Designing an antibody against a TetR family regulator

How can one antibody suit a surface that is oily in some places and charged in others? The site on this target, a TetR family transcriptional regulator from Rhodobacterales, mixes aromatic and aliphatic side chains on helices with loops rich in acidic and basic residues. Burying nonpolar surface generally helps binding, but a polar group stripped of its water needs a new partner.

The target sequence is: MSQTPPKPHHHGDLRAALIRAGIDILQTDGFHGLSLRKCAARAGVSHAAPAHHFDGLAGLKGAIAHHGLTLFREAMVAASKDETDDLARLKGICRGYLNFVAARPALFRLMFGFESHEIEKAAREIDDAVAYDVLRAACAPFVRKDLPAPILEAQVWSLIHGYATLYLTGNFLRDVHALPEQEAFDQVMAALDRMVSL

The starting antibody Fv is: VH: DVQLQESGPGLVKPSQSLSLTCSVTGYSITNLYTDSWIRQFPGNKLEWMGYIMFFFGTGFNPSLKSRFSITRDTSKNQFFLKLNSVTTEDTATYYCTRGYLFLLAFAFWGQGTSVTVSS VL: DIQLTQTTSSLSASLGDRVTISCRASQDLNDYLNWYQQKPDGTVKLLIYYGDYLASGVPSRFTASGSGRDYSLAISNLEQEDIATYFCQQDHSRPFTFGGGTKLEIK

In silico complex, binder last:
Amino acid sequence: MSQTPPKPHHHGDLRAALIRAGIDILQTDGFHGLSLRKCAARAGVSHAAPAHHFDGLAGLKGAIAHHGLTLFREAMVAASKDETDDLARLKGICRGYLNFVAARPALFRLMFGFESHEIEKAAREIDDAVAYDVLRAACAPFVRKDLPAPILEAQVWSLIHGYATLYLTGNFLRDVHALPEQEAFDQVMAALDRMVSL
Amino acid sequence: DVQLQESGPGLVKPSQSLSLTCSVTGYSITNLYTDSWIRQFPGNKLEWMGYIMFFFGTGFNPSLKSRFSITRDTSKNQFFLKLNSVTTEDTATYYCTRGYLFLLAFAFWGQGTSVTVSS
Amino acid sequence: DIQLTQTTSSLSASLGDRVTISCRASQDLNDYLNWYQQKPDGTVKLLIYYGDYLASGVPSRFTASGSGRDYSLAISNLEQEDIATYFCQQDHSRPFTFGGGTKLEIK
């Protein structure tokens, strides 16, 4: 009574369903909960189906991480798109960054953690858009001769990536200073005012 | 100093796959590099083929989409090109390059390896 | 795709001269323009990145200028080791593209 995976013309649909199942499993079971079998079970397909789409667990992890980059970019755009001020948009990018990390810590760890090197050789996905393009656009209005784009981009990324990483491991402003999360964020992001001042 | 070296076959038959390895030596302190393949055709035209970035991002020249793949093994400080279904128009010198997350310029180049596609 | 045009395919100059190599883009690059030197033996080296920044280890006699669509590389006090082909390249938008190159010869 075993059935083979879906037909080839549904290939993209099944692959997308397995990726979505993997993201859901990361959310409920954490970073170490991911497996091909769990993804197949959650997607409602045979346990053999993932082998037609992914090169083992590493291939599945790479595909999930790649889709995570899309979700990440979308979070940054969503938090910044309604801002009318260039600095508010830049801080909105940083808010979107933190919103993603807070909502999806296991996915963030898969995408950006030290364990990510374990899956690099399986990555074959075409990347039509990169979260970095959003950062470039948000930094562009503040670029000047003594603050060129690559340097500003590196400073902003370092600030928000450092804060987001520390947020996952403990945040003394929240935990000891008893600041609400938004106020703690605002205090740290105030450094951006000084970075971009003329 | 960082050094890159391409390796692989110099001759490939049409319709076969080309596989190249870039080995990086000198020093490597992180996996925060952007690694790329670039080829130079007879007549000196340079073409960016694609990159693999830190965090599993890849980008490809649309003209090579579906034929080209790039992978990386940071434990060996190596990255790889595979180009399927080659034709004589894929005859070129192939360069591997290494850049940085915040600087997409091709900062370090290998010496180049000549690949001829002929029957 | 962004086209980069180096209208001069080759040029000759004498030792000690100053030469200028031009690159014109099909659209505004916002300074995302790099310059490379390819020696006759095929070795390639980054000279200039992000419009006019000098890469580490590159002599200060190399300079660059320009903005928007029009960029230039200048080499002052030309030396024998500067015999090479010079390429511009944009990293503004994928696919990243190169100019056709300008071959520099010393007479």
């Amino acid at each position: 009574m075993s059935q083979t995976p879906p037909k080839p013309h549904h290939h993209g649909d099944l692959r997308a369903a397995l990726i979505r199942a993997g993201i859901d499993i990361l959310q409920t079971d954490g970073f170490h909960g991911l497996s091909l079998r769990k993804c197949a079970a959650r997607a409602g397909v045979s346990h053999a189906a993932p082998a037609h789409h992914f090169d083992g667990l590493a291939g599945l992890k790479g595909a999930i991480a790649h889709h995570g980059l899309t979700l990440f970019r979308e979070a940054m755009v969503a938090a910044s798109k309604d801002e009318t001020d260039d600095l508010a948009r830049l801080k909105g990018i940083c808010r979107g960054y933190l919103n993603f990390v807070a909502a999806r810590p296991a996915l963030f760890r898969l995408m950006f953690g030290f364990e990510s090197h374990e899956i690099e050789k399986a990555a074959r996905e075409i990347d039509d858009a990169v979260a970095y393009d959003v950062l470039r656009a948000a930094c562009a209005p503040f670029v000047r001769k003594d603050l060129p784009a690559p340097i500003l981009e590196a400073q902003v990324w370092s600030l928000i990536h450092g804060y987001a990483t520390l947020y996952l491991t403990g945040n003394f402003l929240r935990d000891v200073h008893a600041l609400p999360e938004q106020e703690a964020f605002d205090q740290v992001m105030a450094a951006l005012d000084r970075m971009v001042s003329l | 100093d960082v050094q890159l070296q391409e390796s692989g076959p110099g001759l490939v038959k049409p319709s076969q796959s080309l596989s190249l390895t870039c080995s990086v030596t000198g020093y490597s302190i992180t996996n925060l590099y952007t690694d790329s393949w670039i080829r130079q055709f007879p007549g000196n035209k340079l073409e960016w083929m694609g990159y693999i970035m830190f965090f599993f991002g890849t980008g490809f020249n649309p003209s090579l989409k579906s034929r080209f793949s790039i992978t990386r093994d940071t434990s060996k400080n190596q990255f790889f090109l595979k180009l399927n279904s080659v034709t004589t128009e894929d005859t070129a010198t192939y360069y591997c390059t290494r850049g940085y997350l915040f600087l997409l310029a091709f900062a370090f180049w290998g010496q180049g390896t000549s690949v001829t596609v002929s029957s | 795709d962004i086209q980069l045009t180096q209208t001069t395919s080759s040029l000759s100059a004498s030792l000690g001269d100053r030469v200028t190599i031009s690159c014109r883009a099909s659209q505004d690059l916002n300074d995302y323009l790099n310059w490379y030197q390819q020696k006759p033996d095929g070795t390639v080296k980054l000279l200039i990145y992000y419009g006019d920044y000098l890469a580490s280890g590159v002599p200060s006699r190399f300079t660059a200028s320009g903005s928007g669509r029009d960029y230039s590389l200048a080499i002052s006090n030309l030396e024998q080791e500067d015999i090479a082909t010079y390429f511009c390249q944009q990293d503004h938008s994928r696919p990243f593209t190169f100019g056709g190159g300008t071959k520099l010869e010393i007479k």

Numbering runs sequentially along each chain, without a standard antibody scheme. All structures and binding outcomes here are computed predictions, not measurements. Each variant is made from, and compared with, the best design so far.

What happens with heavy F56P+F102L, in CDR-H2 and CDR-H3? Predicted affinity is lower. Heavy F102 lies against target Y132, E153, A154 and W157, whereas leucine only grazes A154. Proline trades a faint contact with target L69 for packing on A65 and M111, and light R94 loses a backbone hydrogen bond. The lost aromatic packing is a plausible cause, though either substitution could contribute.

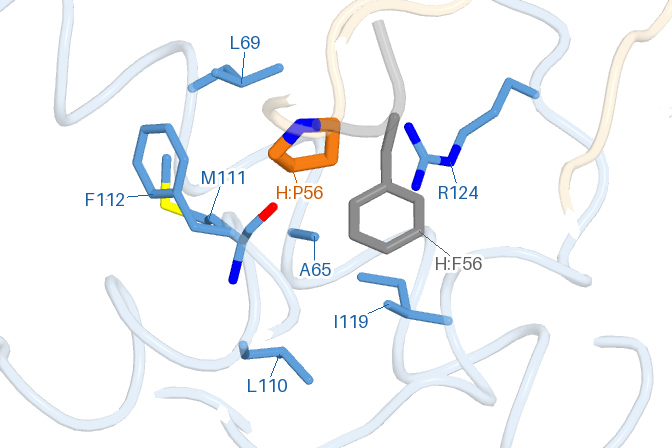
Heavy F56P near target A65, L69 and M111, with the old side chain gray, the new one orange and target residues blue. In every panel, a dashed line is a polar contact in that particular model; the text follows the consensus of the predictions, so the two can differ.

How does light Y50W+R94I, in CDR-L2 and CDR-L3, fare? It is expected to be a much weaker binder. Light Y50 rests on target P148, A149 and P150, while light R94 forms a salt bridge with target D133 and a hydrogen bond to the D128 backbone. Isoleucine can make neither bond, but the variant has no reliable modelled position, so its contacts are unknown.

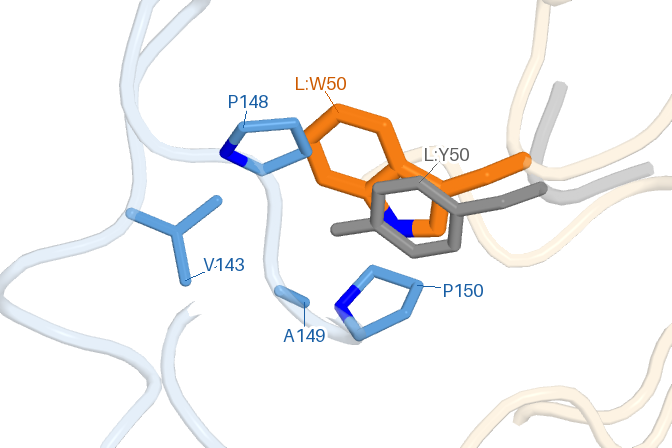
Light Y50W beside target V143, P148, A149 and P150.

What does heavy L101F+F102V do in CDR-H3? Predicted affinity is about the same. Valine keeps contact with target Y132, A154 and W157 and adds a backbone hydrogen bond to Y132. The new phenylalanine reaches target A154, where leucine had no stable contact, and heavy L103 meets target P150. The neighbours may be making up for the smaller side chain at 102.

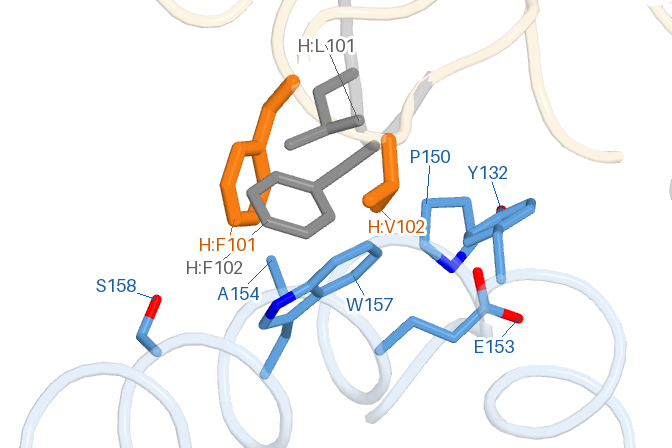
Heavy L101F+F102V with target Y132, P150, A154 and W157.

What about light H92L alone, in CDR-L3? The modelled interaction is essentially as strong as before. Histidine only brushes target R136, and the leucine residue hydrogen-bonds to it through the backbone. Such a bond needs no particular side chain, which may explain the tolerance.

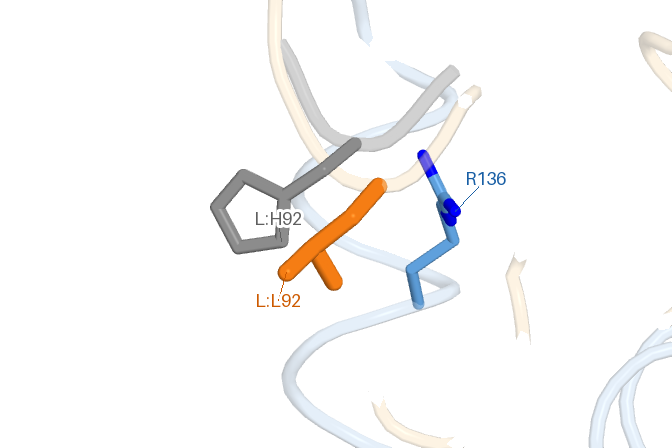
Light H92L next to target R136.

What follows from heavy F60L, in CDR-H2? Predicted binding hardly changes. The ring's packing on target E125 and I126 gives way to a faint contact with D127, while heavy D73 in the framework meets target K121. That packing seems either modest in value or replaceable.

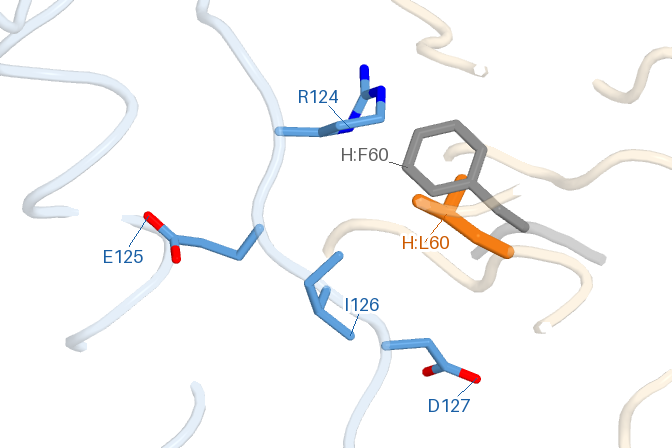
Heavy F60L along the target loop from R124 to D127.

Where does heavy F60Y+F102R lead? It is predicted to weaken binding sharply, and no dependable complex emerges. Position 60 gains only a hydroxyl, but position 102 puts a positive charge where a ring lay among target Y132, A154 and W157. Burying that charge could be costly despite nearby target E153, although the pair does not isolate it.

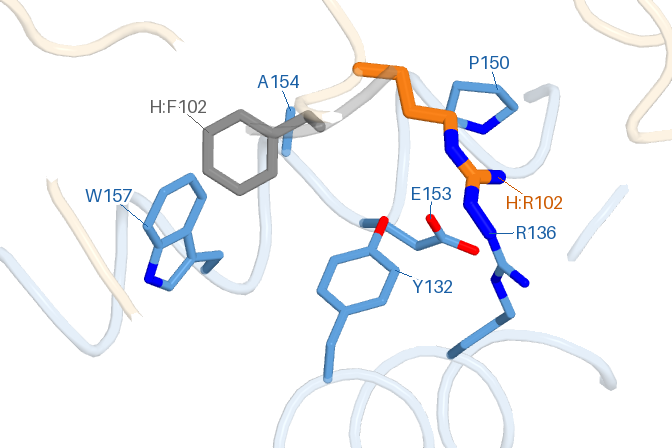
Heavy F102R among target Y132, E153, A154 and W157.

What if heavy L104E in CDR-H3 is combined with light H92R? Predicted affinity stays level. Both original residues make only glancing contact with target R136. Glutamate now forms a salt bridge with it and lies against target Y132, while light R92 bonds to R136 through its backbone. The antibody shifts, gaining CDR-H2 contacts but losing light R94's hydrogen bond to target D128. These changes, with the cost of taking charges out of water, may cancel.

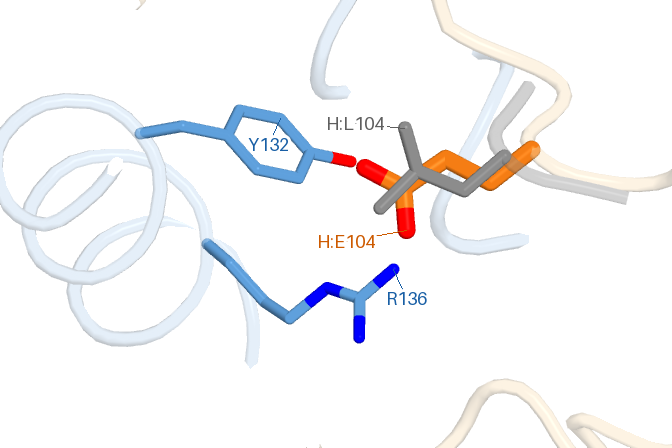
Heavy L104E with target Y132 and R136.

What comes of heavy F106M, in CDR-H3? The variant is predicted to bind more tightly and becomes the best design so far. Neither side chain makes lasting contact with the target, though heavy M53 now packs against target Y132. An indirect effect on the antibody's loops is possible, but the contacts do not establish a cause.

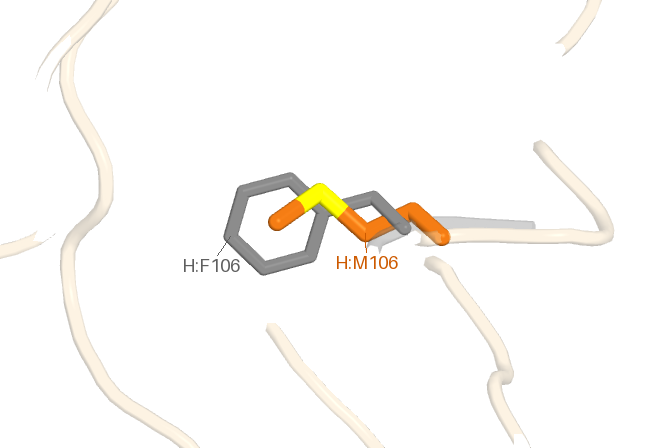
Heavy F106M, with no target residue near enough to be drawn.

With heavy M106 carried forward, how does heavy F55Y+light H92L compare? Predicted affinity is little changed. In this background heavy F55, in CDR-H2, sits among target F72, F108, M111, F112 and W157. Tyrosine keeps F112 and W157 and hydrogen-bonds to the F112 backbone, perhaps trading packing for a polar bond. Light position 92 loses its backbone bond to target R136, and light Y50 leaves target P150.

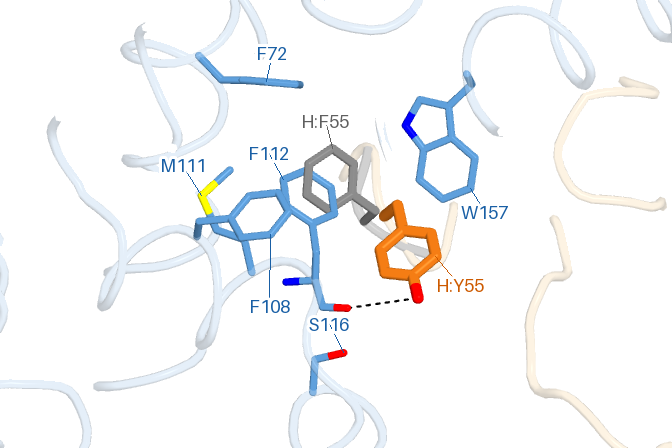
Heavy F55Y with target F72, F108, M111, F112 and W157.

What is the effect of light Y32P+Y50K, in CDR-L1 and CDR-L2? The modelled interaction gets far weaker, with no trustworthy placement of the antibody. Light Y32 had hydrogen-bonded to target R136 and packed on R136 and A149, while light Y50 covered target P148 through P150. Both rings are gone, and proline also restricts the backbone, so several explanations are possible.

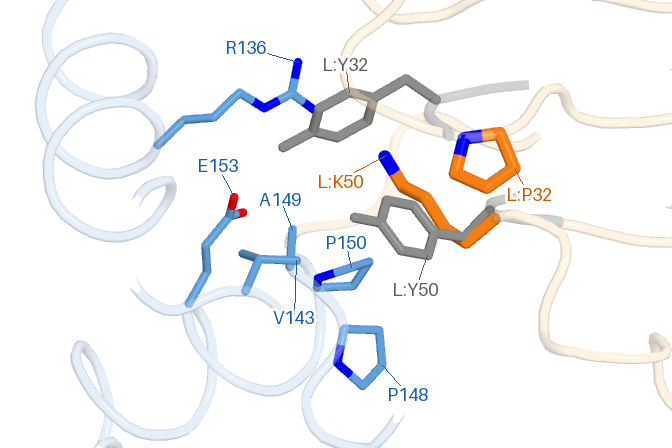
Light Y32P+Y50K laid onto the earlier design's pose, near target R136, P148, A149 and P150.

And heavy Y33L+F54T, in CDR-H1 and CDR-H2? Predicted affinity is higher, and both substitutions are kept. Position 33 has no stable target contact before or after, and threonine gives up phenylalanine's packing on target F112 for a slight touch of E120. The antibody repositions, however: heavy I52 meets target E120, and heavy T58 gains hydrogen bonds to target D128. The benefit may come from this new fit.

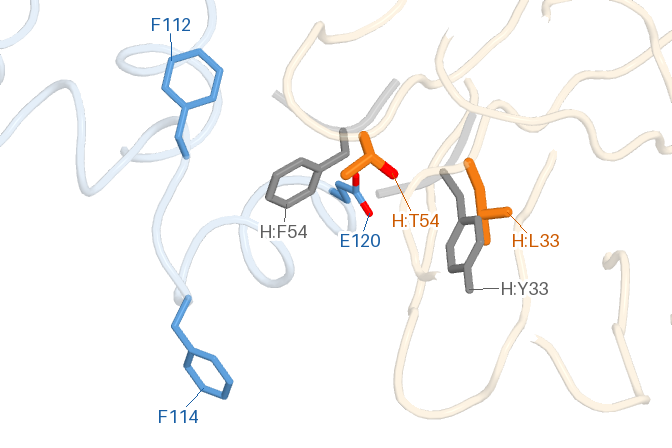
Heavy Y33L+F54T with target F112, F114 and E120.

What does heavy F55Y+F56W bring to CDR-H2? This is expected to be a stronger binder, and it becomes the best design so far. Tyrosine adds target S116 to its contacts with F112 and W157. At 56, phenylalanine reached target Y132 and W157, and tryptophan also spans F72, F112, A131 and L135. Heavy T58 gains a hydrogen bond to the target I126 backbone and light D91 a salt bridge with target R136, while light Y32 and Y50 lose some contacts. The broad indole probably fills this hydrophobic patch better, though it is not tested alone.

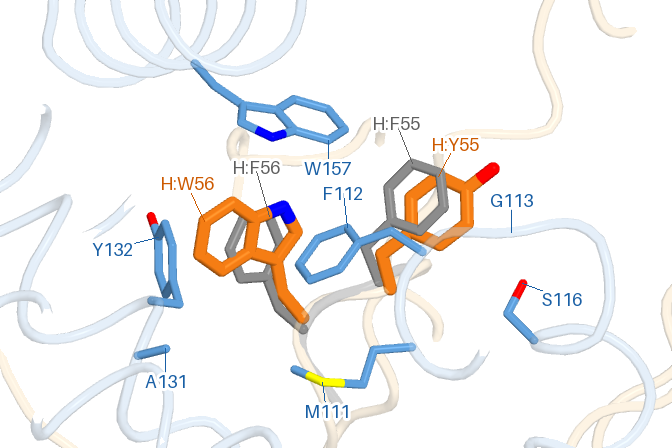
Heavy F55Y+F56W with target F112, S116, A131, Y132 and W157.

What happens in the same loop with heavy W56M+T58I? Predicted affinity is much lower. Of tryptophan's partners, methionine retains only target Y132 and W157. Isoleucine packs on target R124 and keeps the backbone bonds to D128 and A129, but loses threonine's other hydrogen bonds, to D128 and the I126 backbone. Reduced packing and lost polar bonds could both contribute.

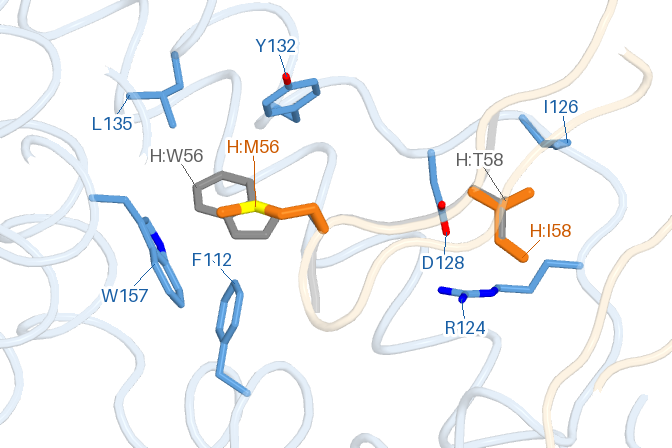
Heavy W56M+T58I with target F112, R124, I126, D128, Y132 and W157.

How does heavy G59R+F60I, further along CDR-H2, perform? It is predicted to bind more weakly. Glycine only skims target D127 and A129, whereas arginine packs on both and forms salt bridges with D127 and D133. Yet light R94 loses its own bridge to target D127, so the arginines may compete. Isoleucine keeps the backbone bond to D127 but loses the ring's packing on target E125 through D127.

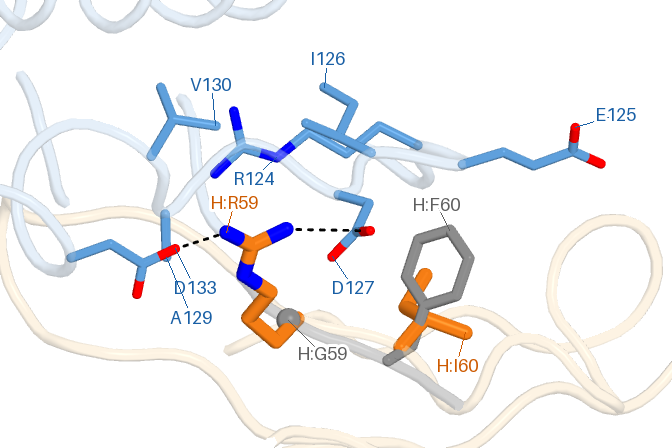
Heavy G59R+F60I with target E125, I126, D127, A129 and D133.

What does one added hydroxyl do, in heavy F102Y? The modelled interaction gets weaker. Phenylalanine nestles among target Y132, L135, P150, E153, A154 and W157, but tyrosine keeps only A154. Despite gains elsewhere, heavy W56 loses target L135 and light D91 loses its salt bridge to target R136. This single substitution suggests a snug pocket that poorly accommodates a longer, polar tip.

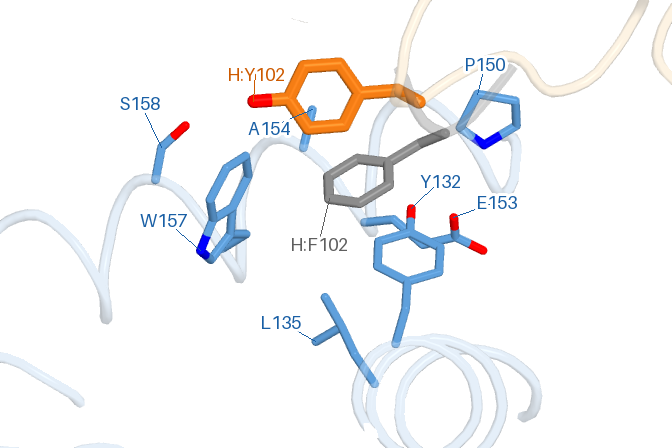
Heavy F102Y among target Y132, L135, P150, E153, A154 and W157.

What about heavy G57S in CDR-H2 with light Y53W in CDR-L2? The pair is predicted to weaken binding greatly. Serine, like glycine, makes only faint contacts around target L69, R124 and A129, but heavy T58 and F60 lose hydrogen bonds to target I126 and D127. Tryptophan stays on target P148 but loses tyrosine's bond to the K145 backbone. Glycine may permit a loop shape that serine disturbs, and the missing hydroxyl may matter too.

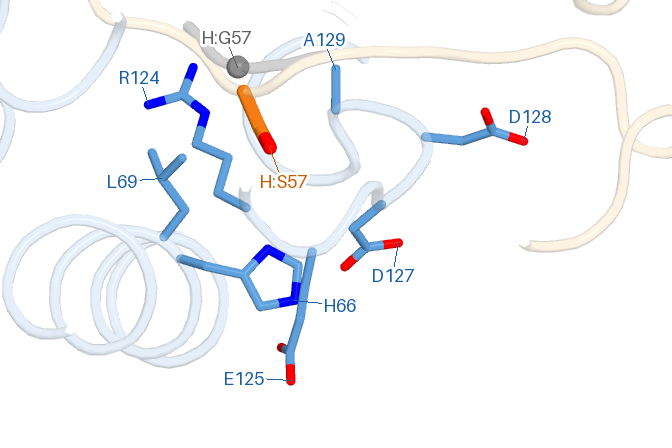
Heavy G57S near target H66, L69, R124 and A129.

What results from heavy T58R+light Y32W? Predicted affinity is about unchanged, so neither is kept. Arginine preserves the backbone bonds to target D128 and A129 and replaces threonine's other hydrogen bonds with ones to the I119 and A122 backbones, though it lies close to the like charge of target R124. Tryptophan remains on target R136 and swaps A149 for A140. Gains and losses appear to balance.

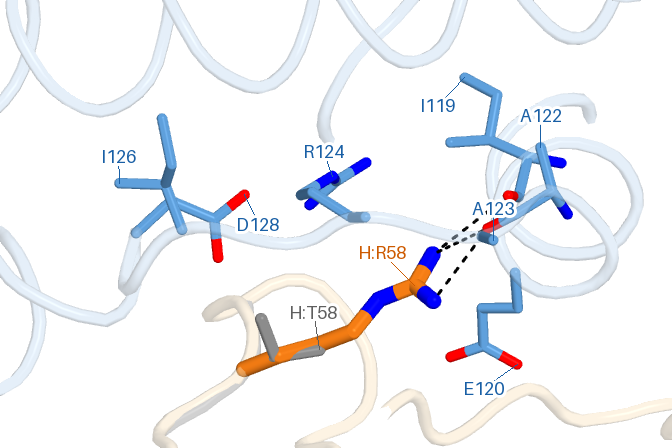
Heavy T58R with target I119, A122, R124, I126 and D128.

The best design overall carries heavy Y33L+F54T+F55Y+F56W+F106M with the light chain unchanged. It is predicted to bind far more tightly than the start, with a confidently modelled interface.

Its sequence is: VH: DVQLQESGPGLVKPSQSLSLTCSVTGYSITNLLTDSWIRQFPGNKLEWMGYIMTYWGTGFNPSLKSRFSITRDTSKNQFFLKLNSVTTEDTATYYCTRGYLFLLAMAFWGQGTSVTVSS VL: DIQLTQTTSSLSASLGDRVTISCRASQDLNDYLNWYQQKPDGTVKLLIYYGDYLASGVPSRFTASGSGRDYSLAISNLEQEDIATYFCQQDHSRPFTFGGGTKLEIK

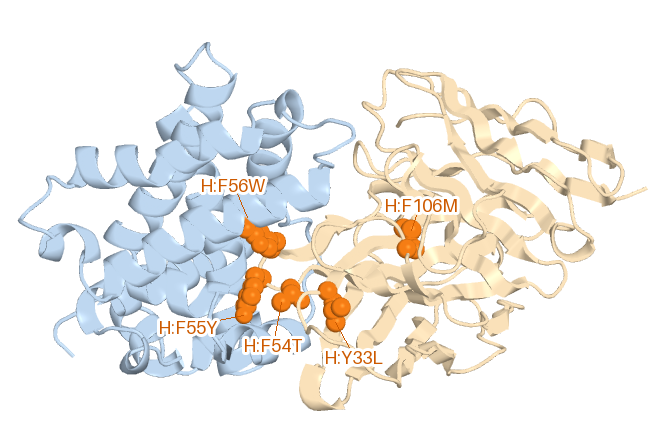
The final complex, with the target pale blue, the antibody pale orange and side chains that differ from the start as orange spheres.

So what does this target want? The predictions favor broad hydrophobic coverage of the helical surface around target F112, Y132, L135 and W157: an aromatic ring at heavy 55, tryptophan at heavy 56 and phenylalanine at heavy 102. Valine at 102 is tolerated alongside heavy F101, but tyrosine is disfavored, as are the variants containing leucine or arginine there.

Along the target loop from I126 to A129, the predictions favor hydrogen bonding, with glycine retained at heavy 57 and 59 and a side chain able to donate a hydrogen bond at heavy 58. Light R94 pairs with target D127 and D133, and light D91 with target R136. Light Y32, Y50 and Y53 supply rings against target R136 and the stretch from V143 to A149, although their individual worth is untested.

Away from the main contacts, the predictions favor methionine at heavy 106 and the combination of heavy L33 and T54. They argue against shrinking the large hydrophobic contacts without compensation, putting polar groups into the pocket around heavy 102, and adding a charge where the target's opposite charge already has a partner.